# A nanobody against a Flavobacteriales cupin domain-containing protein

Target sequence: MKVKKNPKTQLLSEGKVFKNLKMMAEANTIGPKHLSVEESVLVILKGKAVLKINDKEYALEVGETKIIPGGIEHYLEIIEDTEAIHIMPVDNKIKILIE

Starting nanobody, numbered sequentially along the chain: QVQLQESGGGLVAAGGSLRLSCAASGNISGFVSMGWYRQAPGKERELVASINYDGDTNYADSVKGRFTISRDNAKNTVYLAMASLKPEDTAVYYCAAAETLYYYYGDDFEKDVDYWGQGTQVTVSS

Predicted starting complex, target first:
């Protein structure tokens, strides 16, 4: 059974164009449905997760990268304790889909 | 147009308590984050507390253990319970709210803020 729980994030670095966040999420959790305004890159450092987007599923494992399109609703399902780097433009904003 | 309205400020003796409220009105579906800032005369505005949609909170070190932030999502309302008040808590307190996040957990809530209230005075006498 999957429990709704947001990943933890931490700003690692921020330049003029990109900001880089560390993402950490617990096994057997599901994040909220959301979108970001800008395109972003997710890089898996540890663990396993599933990206749910456009009625499709993409398994994400160590060493894999994924381009997440801007403006498209998605969420993560966390299979194993997961650590990732999330790279996005500094001006990016995240909209949580409430309700 | 979205408007934030603070209430609950006033004069209180040191050691006392106050509860601030901030209600949002206008055409909004909900806030991902809400919070409180304060500004004392001659000082820069500083974060007091923030709370995101899922209930995670952040407090300034100077108020930890004395202040509690909470929110009522159905009413788009945020509260600040202030206990053990000290003269250095004297300031104008401002409500702030955001519809989107700059970082996922609001490590810099001020960057997220879309709306500011007019402010309510809190004065703590010795």
């Amino acid at each position: 059974m999957k429990v709704k729980k947001n990943p933890k994030t931490q700003l690692l670095s921020e330049g003029k164009v990109f900001k880089n966040l560390k993402m950490m999420a617990e096994a057997n959790t599901i994040g909220p449905k959301h979108l970001s305004v800008e395109e972003s890159v997710l890089v898996i450092l540890k663990g396993k997760a599933v990206l749910k987007i456009n009625d499709k599923e993409y398994a994400l494992e160590v060493g894999e990268t994924k381009i997440i399109p801007g403006g498209i609703e998605h969420y993560l399902e966390i299979i194993e304790d997961t650590e990732a780097i999330h790279i996005m433009p500094v001006d990016n904003k995240i909209k949580i889909l409430i309700e | 147009q979205v408007q934030l309205q603070e209430s609950g400020g006033g004069l209180v003796a040191a050691g006392g308590s106050l509860r601030l409220s901030c209600a949002a009105s206008g055409n909004i579906s909900g806030f991902v984050s809400m919070g409180w800032y304060r500004q004392a005369p001659g000082k820069e505005r500083e974060l007091v507390a923030s709370i995101n949609y899922d209930g995670d909170t952040n407090y300034a070190d100077s108020v930890k253990g004395r202040f509690t932030i909470s929110r009522d999502n159905a009413k788009n309302t945020v509260y600040l319970a202030m206990a053990s008040l000290k003269p250095e808590d004297t300031a104008v307190y401002y409500c702030a709210a955001a519809e989107t996040l700059y970082y996922y957990y609001g490590d810099d809530f001020e960057k997220d803020v879309d709306y500011w209230g007019q402010g309510t005075q809190v004065t703590v006498s010795s």

All structures and binding effects here are computed predictions, not laboratory measurements.

## The CDR3 loop

Binder Thr100 rests against target Lys93, Ile94 and Lys95. Does Thr100Lys improve the fit at the interface?

Result: No, predicted binding worsens. The mutant has no reliable pose, but a positive charge beside two target lysines is a plausible cause. The starting design remains the template, the best design so far.

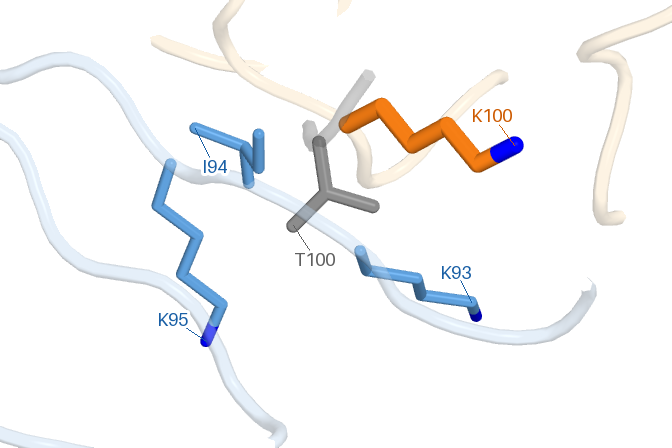
Thr100Lys beside target Lys93, Ile94 and Lys95, with the old side chain in gray, the new one in orange and target residues in blue. The close-ups each come from a single predicted structure, whose polar contacts are dashed; the discussion ignores those that don't recur across predictions.

Binder Tyr104 touches target Thr9, His34, His86 and Ile94, and hydrogen-bonds to His34. How does the Tyr104Asn mutant bind compared with the template?

Result: It is predicted to bind more weakly and is dropped. Its placement is uncertain, though a small polar amide may be a poor match for this partly nonpolar patch.

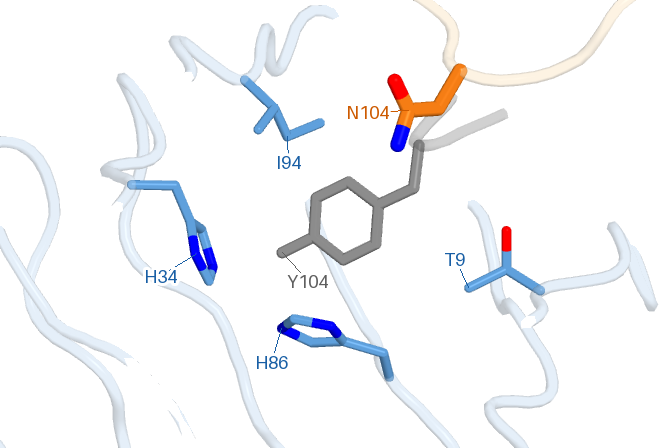
Tyr104Asn, laid onto the earlier design's pose, with target Thr9, His34, His86 and Ile94.

Binder Asp112 has no lasting contact with the target. Is binding lower or higher after Asp112Glu?

Result: Predicted binding is lower, so Asp112 stays. The change keeps the charge and adds only a methylene group, yet no dependable pose emerges. The contacts do not explain this.

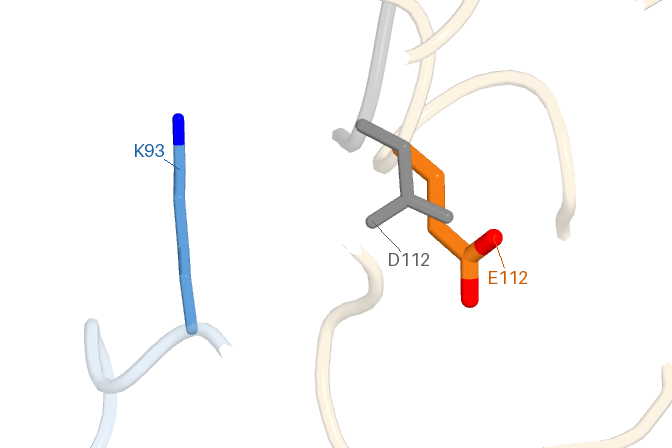
Asp112Glu with target Lys93.

Binder Tyr105 lies against target Asn6, Pro7 and Thr9. Does Tyr105Asn make the two surfaces more complementary?

Result: Yes, modelled binding improves, and this mutant becomes the template. Asn105 hydrogen-bonds to both the backbone and the side chain of target Thr9. A short amide that can donate and accept hydrogen bonds probably suits this polar spot better than a bulky ring.

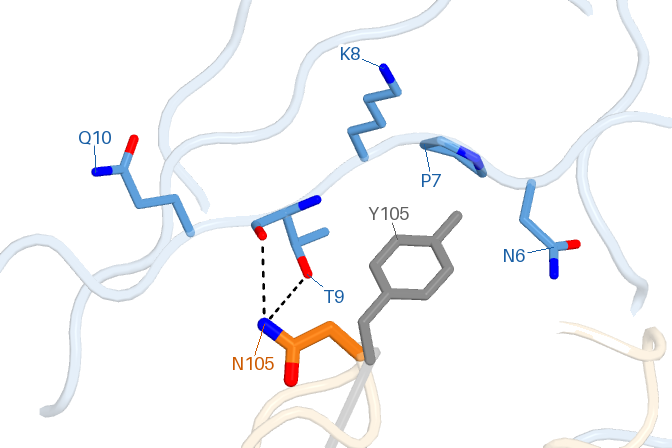
Tyr105Asn beside the target stretch from Asn6 to Gln10.

Binder Thr100 touches target Lys93, Ile94 and Lys95. Binder Tyr103 contacts target Leu11, Glu14 and Lys19, with a hydrogen bond to Glu14, while binder Gly106 has no stable contact. How does a mutant with Thr100Phe, Tyr103Pro and Gly106Tyr compare with the template?

Result: It is expected to bind more weakly, and none of the changes is kept. The pose is unresolved. Proline cannot supply the hydroxyl that meets Glu14, and replacing glycine may restrict the loop, but no single change can be blamed.

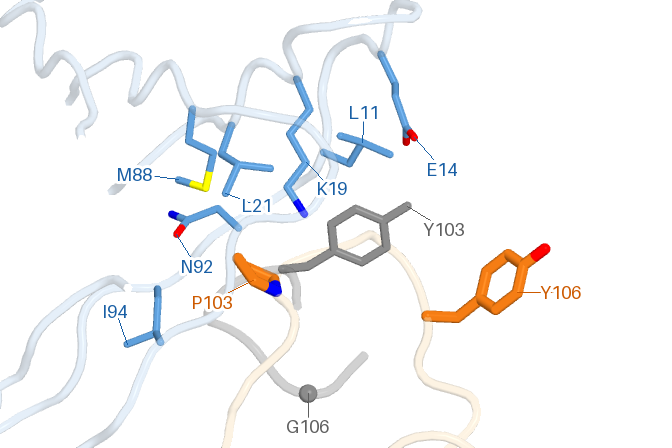
Tyr103Pro and Gly106Tyr, with target residues including Leu11, Glu14 and Lys19.

In the current template, binder Tyr104 nestles against target Thr9, Leu21, His34, His86, Met88 and Ile94. Is binding lower or higher after Tyr104Leu?

Result: Predicted binding is much lower, and the template stands. No trustworthy pose is found. Nonpolar character alone is apparently not enough here, so shape or loop conformation may matter too.

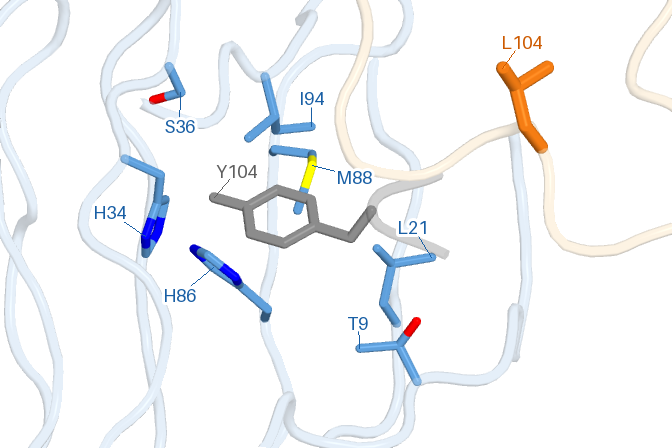
Tyr104Leu, laid onto the earlier design's pose, with target residues including Leu21, His34, Met88 and Ile94.

## CDR1 and CDR3 around target Lys93 to Ile96

Binder Val32, in CDR1, touches target Ile96. Binder Tyr102 contacts target Lys19 and Val90, hydrogen-bonds to Glu14 and the Val90 backbone, and bonds to Lys19 through its own backbone. Binder Tyr104 covers the target patch around Thr9, Leu21 and Ile94. Do Val32Asn, Tyr102Thr and Tyr104Pro together improve the fit?

Result: Yes, computed binding improves greatly, and all three enter the template. Asn32 touches target Lys95 and Ile96 and hydrogen-bonds to the Ile96 backbone. Thr102 keeps only the bond to Lys19, and Pro104 sits against Thr9, Leu21 and Ile94. Binder Asp112 gains a salt bridge to target Lys93, while binder Tyr53 and Asp54 lose hydrogen bonds to target Asn6.

Smaller side chains and a rigid proline may help the loop seat itself, although this mutant cannot divide the credit among its changes.

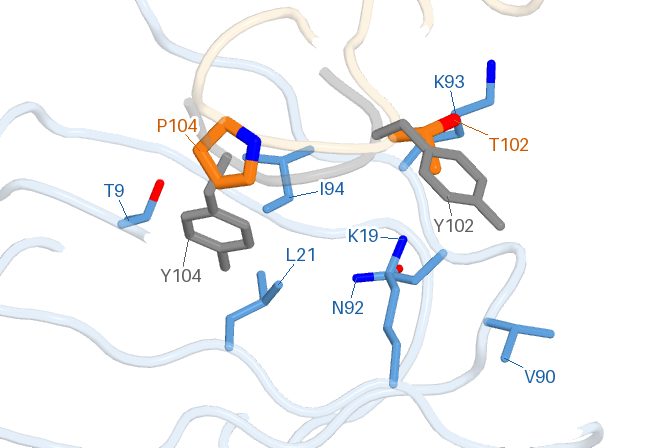
Tyr104Pro and Tyr102Thr, with target residues including Thr9, Lys19, Leu21 and Ile94.

Binder Thr100 now touches target Ile94 and Lys95. How does the Thr100Trp mutant compare with the template?

Result: It is predicted to bind more tightly and becomes the new template. Trp100 keeps those contacts and also reaches target Leu35, Ser36, Val37 and Lys93, while binder Glu99 comes to rest against Lys95. The broad indole ring probably covers nonpolar surface, including the lysines' carbon chains, that threonine cannot reach.

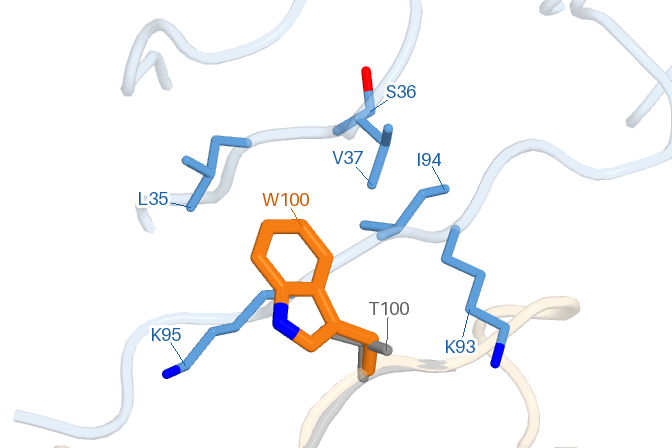
Thr100Trp with target Leu35, Ser36, Val37, Lys93, Ile94 and Lys95.

Binder Phe31 grazes target Ile98. Binder Asn32 touches target Lys95 and bonds to the Ile96 backbone, and binder Pro104 meets target Thr9, Leu21 and Ile94. Is binding lower or higher after Phe31Glu, Asn32Arg and Pro104Val?

Result: Modelled binding is far lower, so all three are discarded. Glu31 only brushes target Ile96 and Leu97, Arg32 brushes Ile98, and Val104 brushes Thr9. Binder Tyr53 and framework residue Asn73 lose contact with Ile98. Arginine near Lys95 and the loss of proline's rigidity could each contribute, but their effects are not separated.

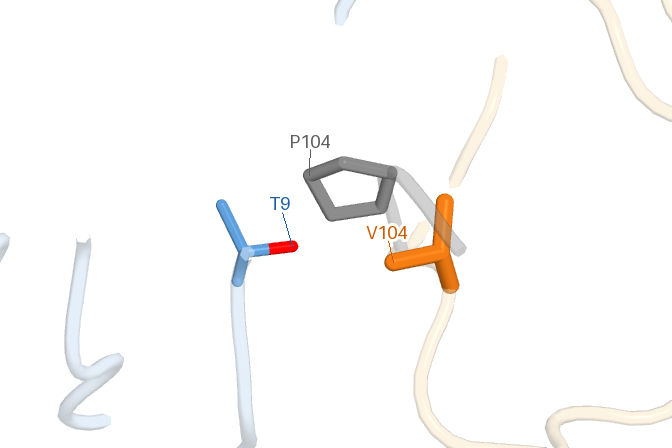
Pro104Val with target Thr9, the old binder laid onto the new pose.

Binder Asn32 lies against target Lys95 and Ile96 and hydrogen-bonds to the Ile96 backbone. Does reversing the earlier change, with Asn32Val, improve complementarity?

Result: No, predicted binding worsens, and Asn32 stays. Valine touches the same two residues but cannot make the hydrogen bond, and binder Glu99 stops resting against Lys95. Since the side chains are similar in size, the amide's bond is the likely advantage.

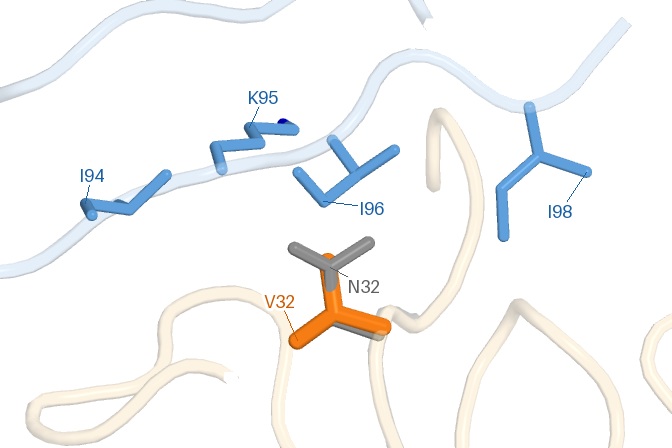
Asn32Val with target Ile94, Lys95, Ile96 and Ile98.

## Contacts across the three loops

Binder Ser29 hydrogen-bonds to target Lys95. Binder Tyr53, in CDR2, leans on target Ile96 and Ile98, and binder Tyr103 touches target Leu11 and bonds to Glu14. How does a mutant with Ser29Asn, Tyr53Phe and Tyr103Lys compare with the template?

Result: It is expected to bind much more weakly and is set aside. Phe53 keeps both isoleucine contacts, but Asn29 has no lasting partner and Lys103 only skims Leu11. Binder Asn32 also loses target Lys95, and binder Asn73 loses Ile98. Lysine might seem a natural partner for Glu14, yet no salt bridge appears. The lost contacts point toward positions 29 and 103 without distinguishing them.

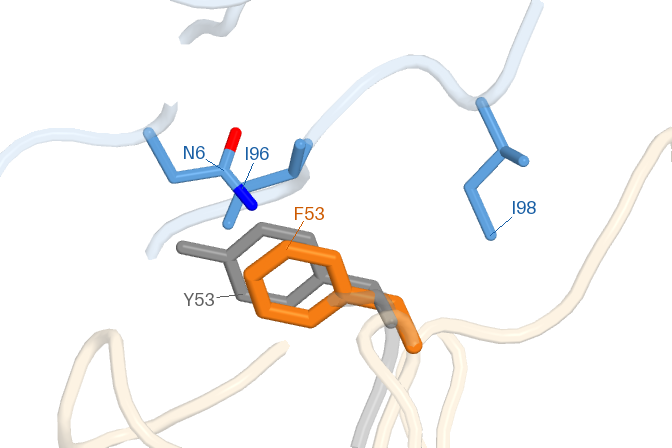
Tyr53Phe, one of this mutant's changes, with target Asn6, Ile96 and Ile98.

Binder Thr102 hydrogen-bonds through its backbone to target Lys19. Is binding lower or higher after Thr102Val?

Result: Predicted binding is much lower, and Thr102 is retained. The pose shifts, leaving Val102 without a stable contact. Binder Leu101 gains packing against target Ile94 and Ile96, and binder Tyr103 against Thr9. However, the binder loses the bond from Ser29 to Lys95 and the contacts of Asn73 with Ile98 and Trp100 with Ser36.

Valine essentially swaps threonine's hydroxyl for a methyl group. That hydroxyl may help shape the loop, since the lost backbone bond does not itself require it.

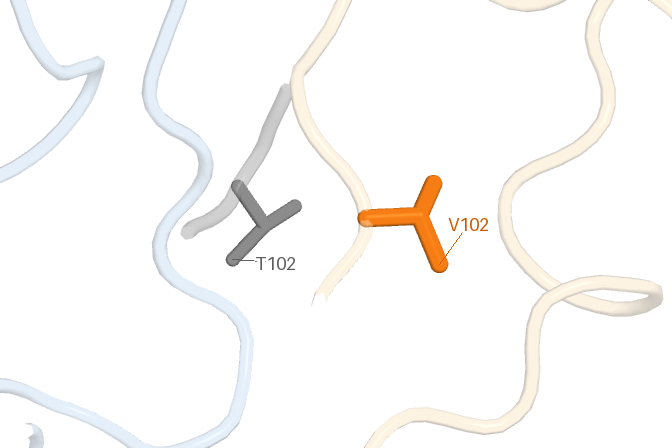
Thr102Val, with the old binder laid onto the new pose and no target residue close enough to draw.

## CDR1 and CDR2 at the target's C-terminal end

Binder Asn32 contacts target Lys95 and Ile96, including the Ile96 backbone. Does Asn32Tyr give a better fit?

Result: No, computed binding worsens, and the template is unchanged. Tyr32 hydrogen-bonds to target Asn6 and touches Ile96 and Ile98, but gives up the backbone bond. Binder Leu101 gains target Ile96 and binder Tyr103 gains Leu21, while binder Tyr53 loses Ile96 and Asn73 loses Ile98. The new contacts apparently do not repay what the short amide provides.

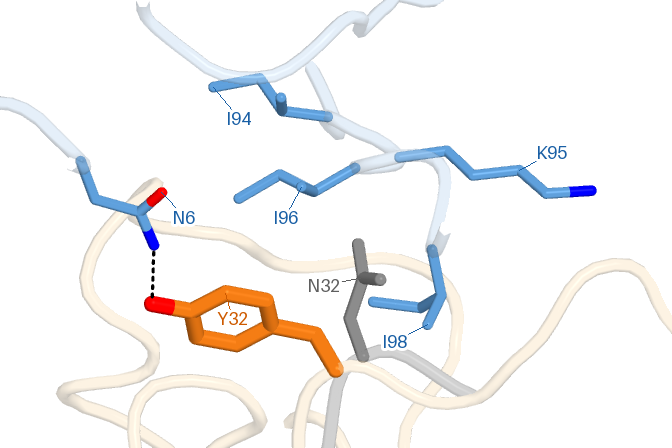
Asn32Tyr with target residues including Asn6, Ile96 and Ile98.

Binder Tyr53 rests on target Ile96 and Ile98. How does a mutant with Tyr53Phe alone compare with the template?

Result: It is predicted to bind about equally well, and the template keeps Tyr53. Phe53 holds both isoleucines and also touches target Asn6, so the ring seems to matter more than the hydroxyl. This supports tracing the earlier triple mutant's loss to Ser29Asn, Tyr103Lys or both.

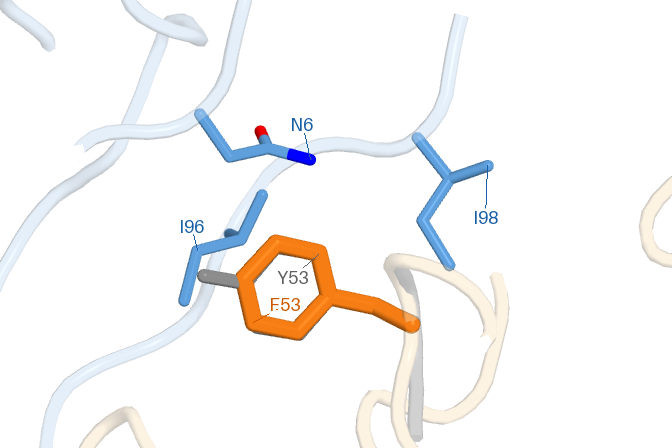
Tyr53Phe with target Asn6, Ile96 and Ile98.

Binder Asn32 sits beside target Lys95, bonded to the backbone of Ile96. Is binding lower or higher after Asn32His?

Result: Modelled binding is far lower, so asparagine remains. His32 only grazes target Ile96 and Ile98. Binder Leu101 picks up target Ile96 and binder Tyr103 picks up Leu21, but binder Asn73 loses Ile98. Histidine can form hydrogen bonds, but its ring probably presents them in the wrong geometry here.

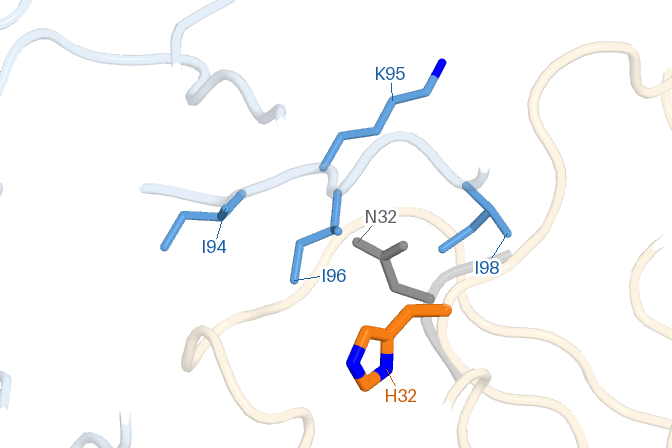
Asn32His with target Ile94, Lys95, Ile96 and Ile98.

Binder Gly30 lightly touches target Lys95, binder Asn32 contacts Lys95 and bonds to the Ile96 backbone, and binder Asp112 forms a salt bridge with target Lys93. Do Gly30Asn, Asn32Gly and Asp112Glu improve the interface?

Result: No, predicted binding worsens sharply, and none is kept. The mutant cannot be placed with confidence. Glycine removes the amide at position 32, and Asp112Glu was unfavorable alone in the starting design, but the share of each change is unknown.

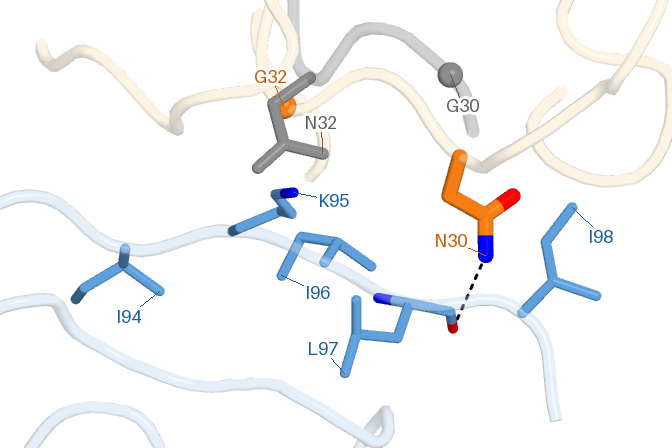
Asn32Gly and Gly30Asn beside the target stretch from Ile94 to Ile98.

## The whole interface

The best design carries Val32Asn, Thr100Trp, Tyr102Thr, Tyr104Pro and Tyr105Asn. It is predicted to bind far better than the starting nanobody, with a confidently modelled interface.

Its sequence: QVQLQESGGGLVAAGGSLRLSCAASGNISGFNSMGWYRQAPGKERELVASINYDGDTNYADSVKGRFTISRDNAKNTVYLAMASLKPEDTAVYYCAAAEWLTYPNGDDFEKDVDYWGQGTQVTVSS

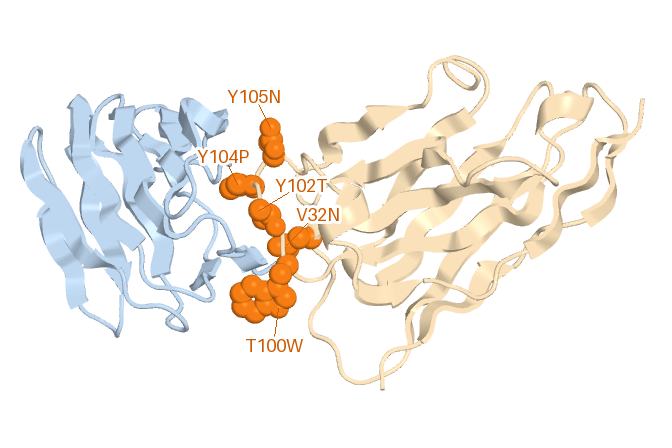
The final complex, with the target in pale blue, the binder in pale orange and side chains that differ from the start as orange spheres.

The predictions favor a binder that follows the target from Lys93 to Ile98. Binder Leu101 pairs backbone to backbone with target Ile94. Position 32 prefers asparagine, whose amide reaches the Ile96 backbone, and position 100 prefers tryptophan, which extends to target Leu35, Ser36 and Val37. Either tyrosine or phenylalanine at binder position 53 covers target Ile96 and Ile98. The target's lysines meet polar and acidic binder residues: Ser29 and Glu99 at Lys95, and Asp112 at Lys93.

Along the rest of CDR3, the models favor threonine at 102, near target Lys19, and retain tyrosine at 103 against Leu11 and Glu14. Proline at 104 fits against target Thr9, Leu21 and Ile94, though it is never tested alone. Asparagine at 105 helps when introduced, but its bonds to Thr9 are not among the final design's contacts.

The predictions argue against lysine at binder position 100, valine or the rings of tyrosine and histidine at 32, valine at 102, asparagine or leucine at 104, and glutamate at 112. They favor preserving hydrogen bonds that involve the backbone, and adding bulk where there is target surface to cover.